The site on this EfeO-type cupredoxin-like domain-containing protein poses a problem of mixed chemistry. Its strands and loops set small aliphatic side chains and aromatic rings among several glutamates and a lysine, so a binder has to cover nonpolar surface while accommodating the charges beside it. All structures and outcomes here are computed predictions, and none is measured in an assay.

Target sequence: MTRTRTILLATGLTMTLGLAPLAAGQGAAQAADPVKLSVTIRDHRFDPPELRAPVGVAIEITVVNADATAEEFESKDLRIEKVIAGGHQTVLRLRPLAAGRYPFVGEYHEDTAKGVLVVGDAP

Starting binder, a helical minibinder of 91 residues: MKFKDLSKEEKEELADFLAEVLELAEYLRNGDESEEYIKLKKEVEAKRKKALKNPKLREFIKELFEEYEKGESLEEAFKEAREFLKEVMRQ

Predicted complex (target, then binder):
Amino acid sequence: MTRTRTILLATGLTMTLGLAPLAAGQGAAQAADPVKLSVTIRDHRFDPPELRAPVGVAIEITVVNADATAEEFESKDLRIEKVIAGGHQTVLRLRPLAAGRYPFVGEYHEDTAKGVLVVGDAP
Amino acid sequence: MKFKDLSKEEKEELADFLAEVLELAEYLRNGDESEEYIKLKKEVEAKRKKALKNPKLREFIKELFEEYEKGESLEEAFKEAREFLKEVMRQ
């Protein structure tokens, strides 16, 4: 029995991997290379507080929560709300974006956990 | 069990557990059953077992999920867990 790679639906609750006989090796192996960025949450702050990406290129942001407590990466403009347990990390995969500024916060510590994704030449 | 009856340490343990439950829920929503999902699932179960040894956390967890397990959708249960986590973390 040959294992197959599959792309699964985001409903997640009862999904079974491997239903399709052929995995679409979609993700990183077959897509155009995204720009890869990294940001760390430490002491309830983003480091670096500013990330930059070119216009029109897919973006992967690795968010590492180096604090011992949970945080929520939240951006209304990117339409992201992602809880990250203490000591965990996640990868955010974004579609290509228009030039502009895309603020984000750590929702549990909005006073300190502030950052921005700058796309293109915006200041 | 009332949320305010938990000590600071108990609130932190609950928040840590619920954050991982919500991470696990995201793997399920994405249909991701990778090695990372399997590891997280084991970690969540271990933390659940630990939390259930504390009568206060056991009662809180039971009350939090009891009505939702009676026929609520899992999405509504995760929404309520997210709201409770937010309350814990913003104190």
């Amino acid at each position: 029995m040959t294992r197959t790679r599959t792309i699964l639906l985001a409903t997640g609750l009862t999904m079974t991997l491997g239903l399709a006989p052929l995995a679409a090796g979609q993700g990183a192996a077959q897509a155009a290379d995204p720009v890869k960025l990294s940001v760390t949450i430490r002491d309830h702050r983003f480091d670096p507080p500013e990330l930059r990406a070119p216009v029109g290129v897919a973006i992967e942001i690795t968010v590492v929560n180096a604090d011992a407590t949970a945080e929520e990466f939240e951006s209304k403009d990117l339409r992201i709300e992602k809880v990250i347990a203490g000591g965990h990390q996640t990868v955010l995969r974004l579609r290509p974006l228009a030039a502009g500024r895309y603020p984000f916060v750590g929702e549990y510590h909005e006073d300190t956990a502030k950052g921005v994704l700058v796309v293109g030449d915006a200041p | 069990m009332k949320f305010k009856d938990l000590s600071k340490e108990e609130k932190e343990e609950l928040a840590d557990f619920l954050a991982e439950v919500l991470e696990l829920a995201e793997y399920l929503r994405n249909g991701d059953e990778s090695e990372e999902y399997i590891k997280l699932k084991k970690e969540v179960e271990a933390k659940r077992k630990k939390a259930l040894k504390n009568p206060k956390l056991r009662e809180f967890i039971k009350e939090l999920f009891e009505e939702y397990e009676k026929g609520e959708s899992l999405e509504e249960a995760f929404k309520e867990a997210r709201e409770f986590l937010k309350e814990v973390m913003r104190q």

## Design 1: E23M+L28E+E33F

In the starting binder, E23 lies on helix 1 against target I84, A85 and H88, hydrogen bonding to H88 and the A85 backbone. Neither L28 nor loop residue E33 holds a steady contact. Together, the edits are predicted to improve binding, and this becomes the running best.

M23 keeps the packing without the hydrogen bonds, E28 meets target T11, and F33 makes no lasting contact. The pose shifts, and binder R82 loses its salt bridge to target E72. Methionine plausibly covers this patch without the cost of desolvating a carboxylate, though the credit cannot be divided among the edits.

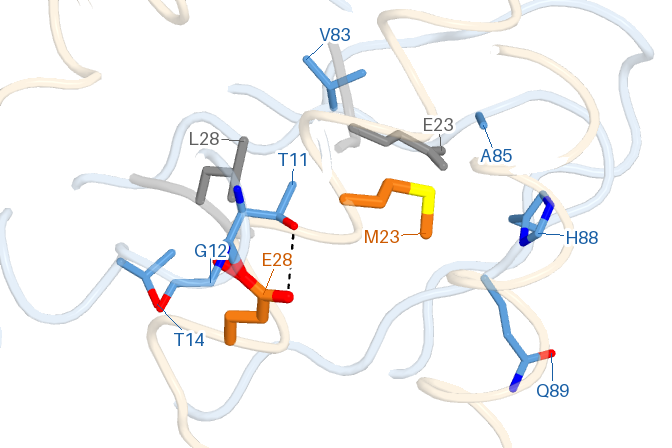
E23M and L28E near target A85, H88 and T11, with old side chains gray, new ones orange and target residues blue. Throughout, dashed lines are the polar contacts of just the one model drawn; the text follows the consensus of the predictions, so the two can differ.

## Design 2: E20D+R29K+R48L

On helix 1, E20 hydrogen bonds to target H88 and R29 has no steady partner, while R48 on helix 2 rests against target I7. Introducing these edits lowers the predicted affinity, so they are dropped.

D20 only grazes target A85, K29 stays free, and L48 still meets I7. In the shifted pose, binder K62 and L74 reach target T6 and L13, outside the main site. Aspartate may be too short to reach H88, but its effect is not isolated.

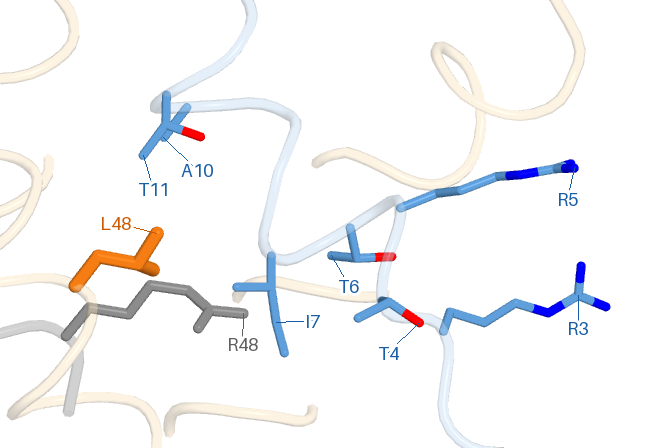
R48L beside target T6, I7 and A10.

## Design 3: R90Y

R90, in the binder's C-terminal loop, forms salt bridges with target E107 and E110, hydrogen bonds to the E107 backbone and leans on Y108. The R90Y variant is a drop, predicted to bind worse.

Tyrosine packs against E107 and Y108 but loses the polar interactions, even as binder R82 gains salt bridges to target E72 and E81. This acidic loop seems to need a positive charge more than a ring.

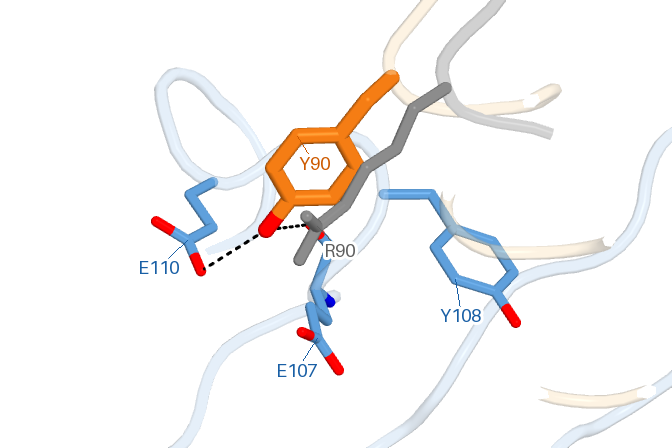
R90Y with target E107, Y108 and E110.

## Design 4: I61A

I61, on helix 3, makes no steady contact with the target. With I61A, predicted binding is down against the running best, and the edit is discarded.

A61 has no target contact either, yet the binder adopts a different pose. The isoleucine may support the packing of the helices, but the contacts give no direct explanation.

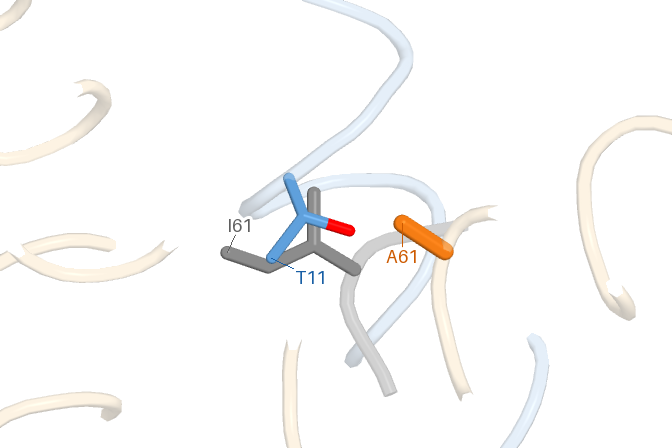
I61A near target T11, with the old binder laid onto the new pose.

## Design 5: R29Q

Binder R29, on helix 1, has no regular partner on the target. When introduced, R29Q has essentially no effect on predicted binding, and arginine stays.

The pose moves, but glutamine is equally unengaged, suggesting that this charge matters little.

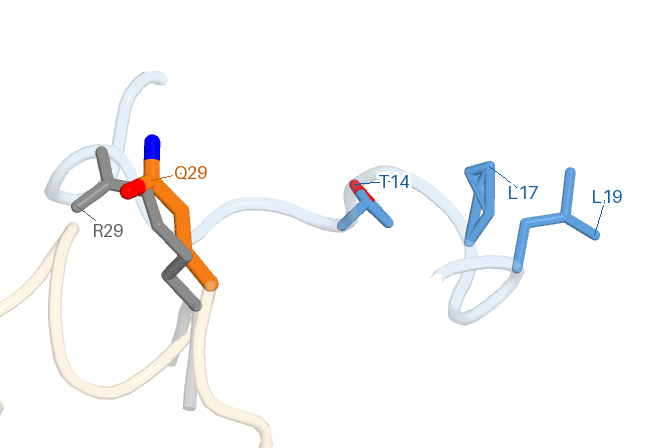
R29Q near target T14, L17 and L19.

## Design 6: A25N

A25 is another helix 1 residue without a lasting target contact. Introducing A25N keeps the predicted affinity about where it is, and the edit is not retained.

Asparagine finds no partner in the shifted pose. It generally suits helices less well than alanine, but any such cost does not show here.

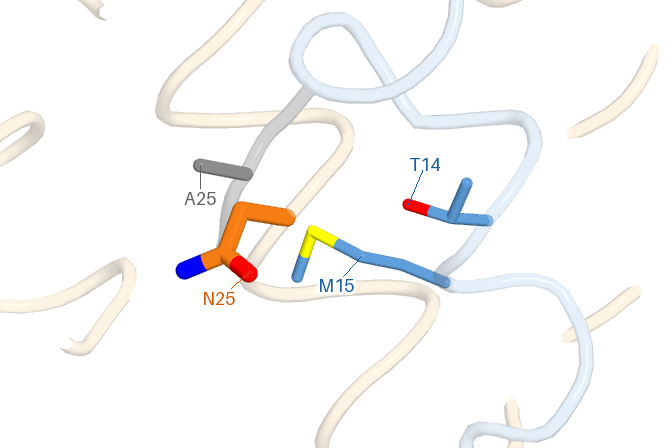
A25N near target T14 and M15.

## Design 7: M23D

Binder M23 covers target I84, A85 and H88. The M23D variant is predicted to bind far worse and is dropped.

D23 leaves that patch for a salt bridge with target K82. As the pose shifts, binder E12, D16 and E20 gain contacts with target T69, G86 and A85 respectively, but binder K86 loses its salt bridge to target E107, and R90 loses its hydrogen bond there and its packing on Y108. Both glutamate and methionine can cover the patch, so aspartate probably fails by combining charge with too short a reach.

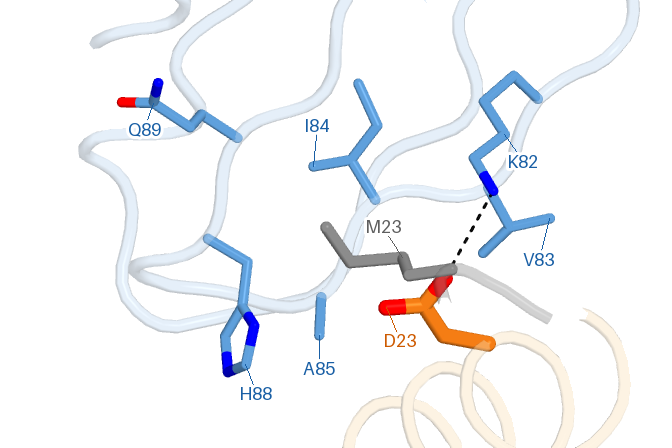
M23D with target K82, I84, A85 and H88.

## Design 8: L24M

L24, on helix 1, rests against target T11. With L24M, predicted binding is up, and this design takes over as the running best.

M24 itself has no steady target contact. The binder resettles so that its Y27 hydrogen bonds to the target Q89 backbone and its L40 packs against target H88. In exchange, binder E20 loses its hydrogen bond to H88, and R90 gives up target E110 and the E107 backbone. The benefit looks indirect, perhaps because flexible methionine lets the helices sit differently.

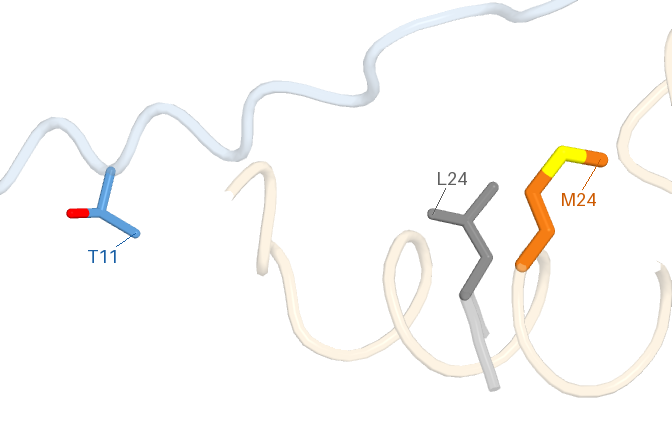
L24M near target T11.

## Design 9: F33W

F33 sits in a binder loop with no steady target contact. In the prediction, F33W leaves binding about the same, so phenylalanine stays.

Tryptophan makes no lasting contact either, so the larger ring apparently has nothing to add.

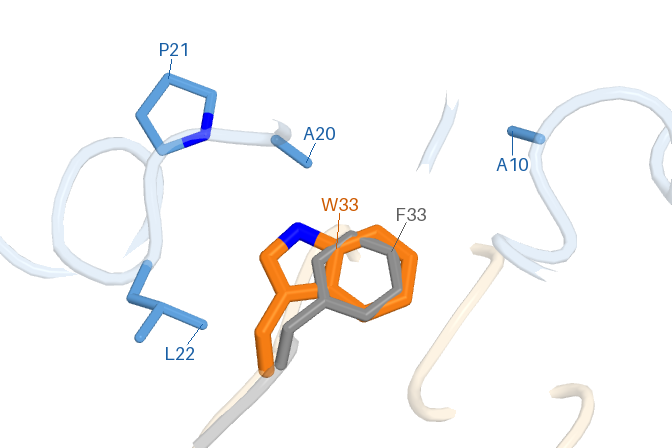
F33W near target A20, P21 and L22, with the old binder laid onto the new pose.

## Design 10: E20L

Binder E20 now only brushes target A85 and H88. Introducing E20L lowers the expected affinity, and the edit is set aside.

Leucine packs against both residues and the pose shifts, so closer contact does not explain the loss. This edge of the patch may prefer a long polar side chain, which would also fit the setback in the design containing E20D.

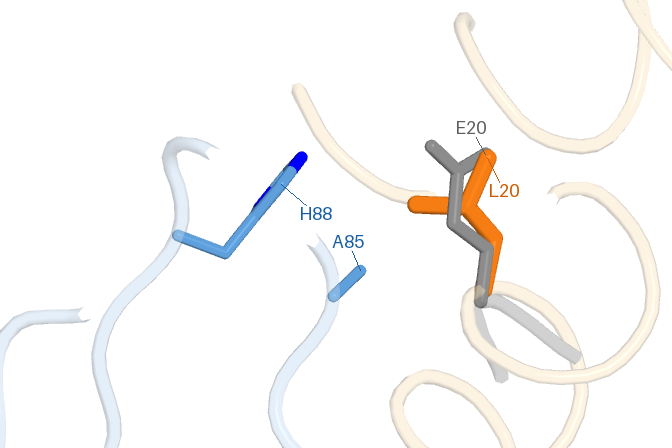
E20L with target A85 and H88, the old binder laid onto the new pose.

## Design 11: E26D

E26, on helix 1, lies along target K82 and forms a salt bridge with it. The E26D variant brings no predicted gain or loss and is not carried forward.

Aspartate keeps the salt bridge without the packing, suggesting that charge matters more than length here.

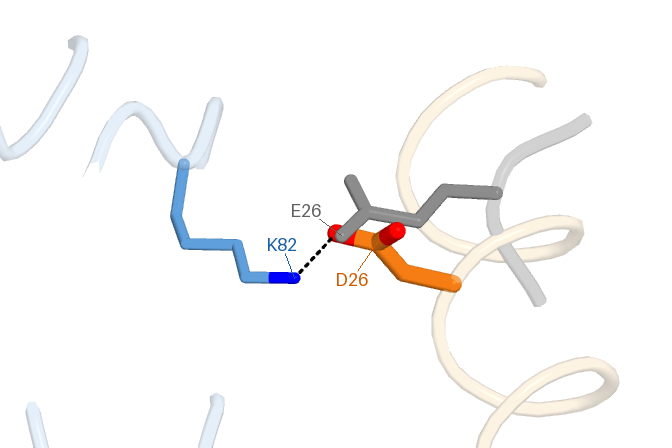
E26D with target K82.

## Design 12: E26D+K62E+L74D

Binder E26 pairs with target K82, while K62 on helix 3 and L74 on helix 4 have no steady target partners. With these edits, predicted binding falls below the running best, and none is kept.

D26 holds the salt bridge, E62 stays free and D74 skims target L9. The shifted binder loses the packing of M89 on target T69 and of R90 on target Y108. Since E26D alone is neutral, suspicion falls on the other two edits.

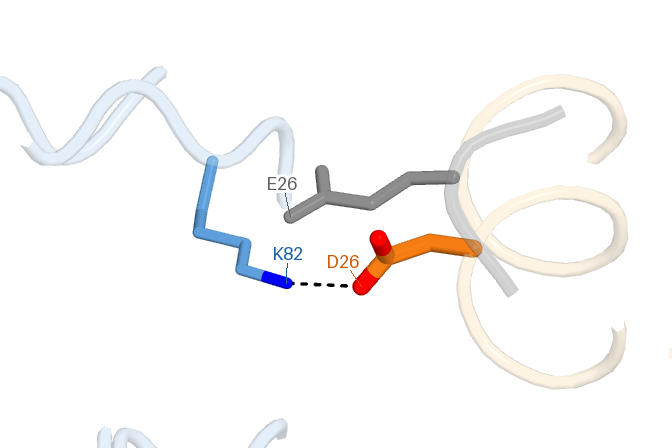
E26D, one edit of this design, beside target K82.

## Design 13: L74D

Binder L74, which has no steady target contact, now changes alone. L74D is predicted to impair binding and is left behind.

D74 forms a salt bridge with target R5 and binder F65 meets target L8, but binder Y27 loses its hydrogen bond to target Q89. The acid may pull the binder toward the target's N-terminal stretch or disturb its own helix packing. This edit could also account for the previous result.

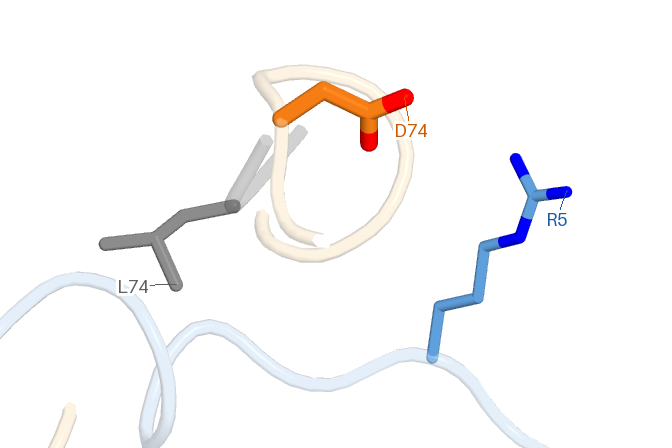
L74D with target R5, the old binder laid onto the new pose.

## Design 14: F33H+R48A+M89V

Binder F33 and R48 have no lasting contacts in the running best, whereas M89 on helix 4 spans target T69, A70 and Y108. Introducing the edits lowers the modelled affinity, so they are dropped.

H33 and A48 remain unengaged, and V89 reaches only Y108. In the shifted pose, binder E20 and R90 regain hydrogen bonds and L74 meets target L17, but binder Y27 loses its bond to target Q89. Valine may be too short to span the two target loops, although the other edits could contribute.

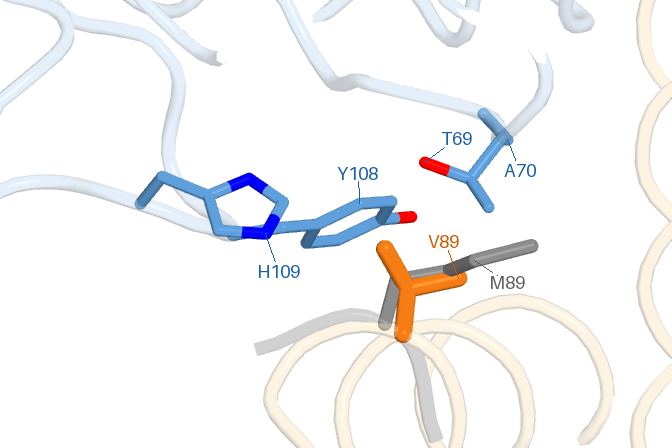
M89V with target T69, A70 and Y108, the old binder laid onto the new pose.

## Design 15: E45V+M89D+R90E

E45 on helix 2 has no steady target contact. Binder M89 covers target T69, A70 and Y108, and R90 pairs with target E107 while leaning on Y108. This variant is a drop, with far worse predicted binding.

V45 stays free, D89 retains only Y108, and E90 loses its hold altogether, though binder L85 moves onto Y108. Placing acids beside the target's acidic loop probably adds repulsion to the lost packing, but no single edit can be blamed.

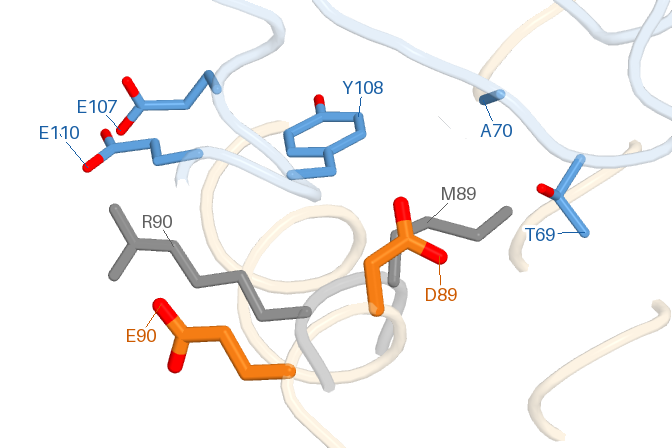
M89D and R90E with target T69, A70, E107, Y108 and E110.

## Design 16: A19M+K39V+E69D

A19 on helix 1 sits against target A85, K39 on helix 2 lies against target H88, and E69 on helix 3 has no steady partner. With these edits, predicted binding is far down, and the running best stands.

The complex cannot be placed with confidence, so there are no new contacts to interpret. Methionine might crowd A85, or valine might fall short of H88, but both are conjectures.

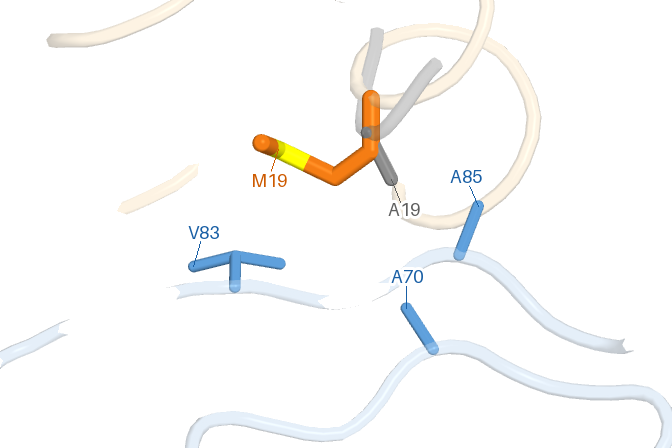
A19M near target A70, V83 and A85.

## Design 17: D16N+E26Y+L40G

Binder D16, on helix 1, lightly touches target A68, T69 and A70. E26 pairs with target K82, and L40 on helix 2 packs against target H88. Together, the edits are predicted to impair binding severely, and they are discarded.

N16 hydrogen bonds to the target G86 backbone, Y26 meets K82 without a salt bridge, and G40 scarcely reaches H88. Binder E20 moves onto target A85 and H88. The lost charge pair, the lost leucine packing and glycine's tendency to loosen helices could all contribute.

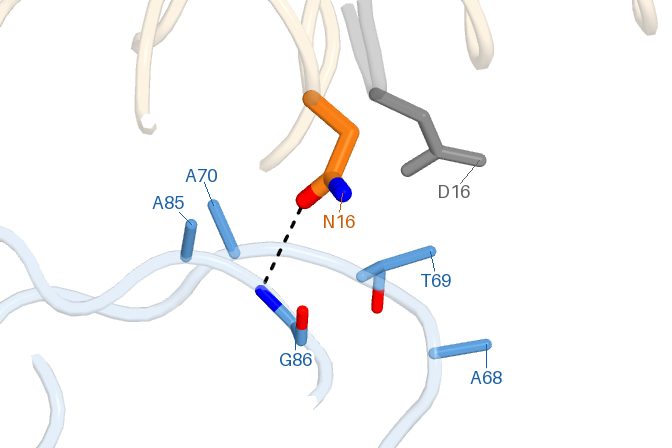
D16N with target A68, T69, A70 and G86.

## What the target wants

The best design overall is design 8, which carries E23M+L24M+L28E+E33F. It is predicted to bind far better than the start, with a confidently modelled interface.

Final sequence: MKFKDLSKEEKEELADFLAEVLMMAEYERNGDFSEEYIKLKKEVEAKRKKALKNPKLREFIKELFEEYEKGESLEEAFKEAREFLKEVMRQ

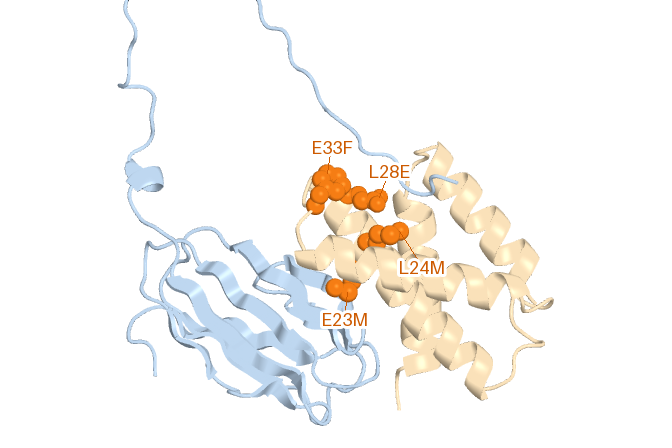
The final complex, with the target pale blue, the binder pale orange and the side chains that differ from the start as orange spheres.

The predictions favor a long nonpolar side chain at binder position 23, covering target I84, A85 and H88, with small A19 alongside. Binder K39 and L40 also pack against H88, and E43 hydrogen bonds to it. Nearby, either acid at binder position 26 pairs with target K82, and binder Y27 bonds to the target Q89 backbone. Methionine at binder position 24 seems to help indirectly.

At the binder's C-terminal end, the predictions favor positive charge, with R82 facing target E72, and K86 and R90 facing target E107. Between these last two, binder M89 spans target T69, A70 and Y108. Of these positions, only 90 is tested alone.

They disfavor aspartate at binder positions 23 and 74, leucine at 20, tyrosine at 90 and alanine at 61. Shorter side chains at 89 and an acid at 90 also look unfavorable, though only on the evidence of combined edits. A new salt bridge or extra packing does not by itself improve predicted binding, particularly when established contacts are lost in exchange.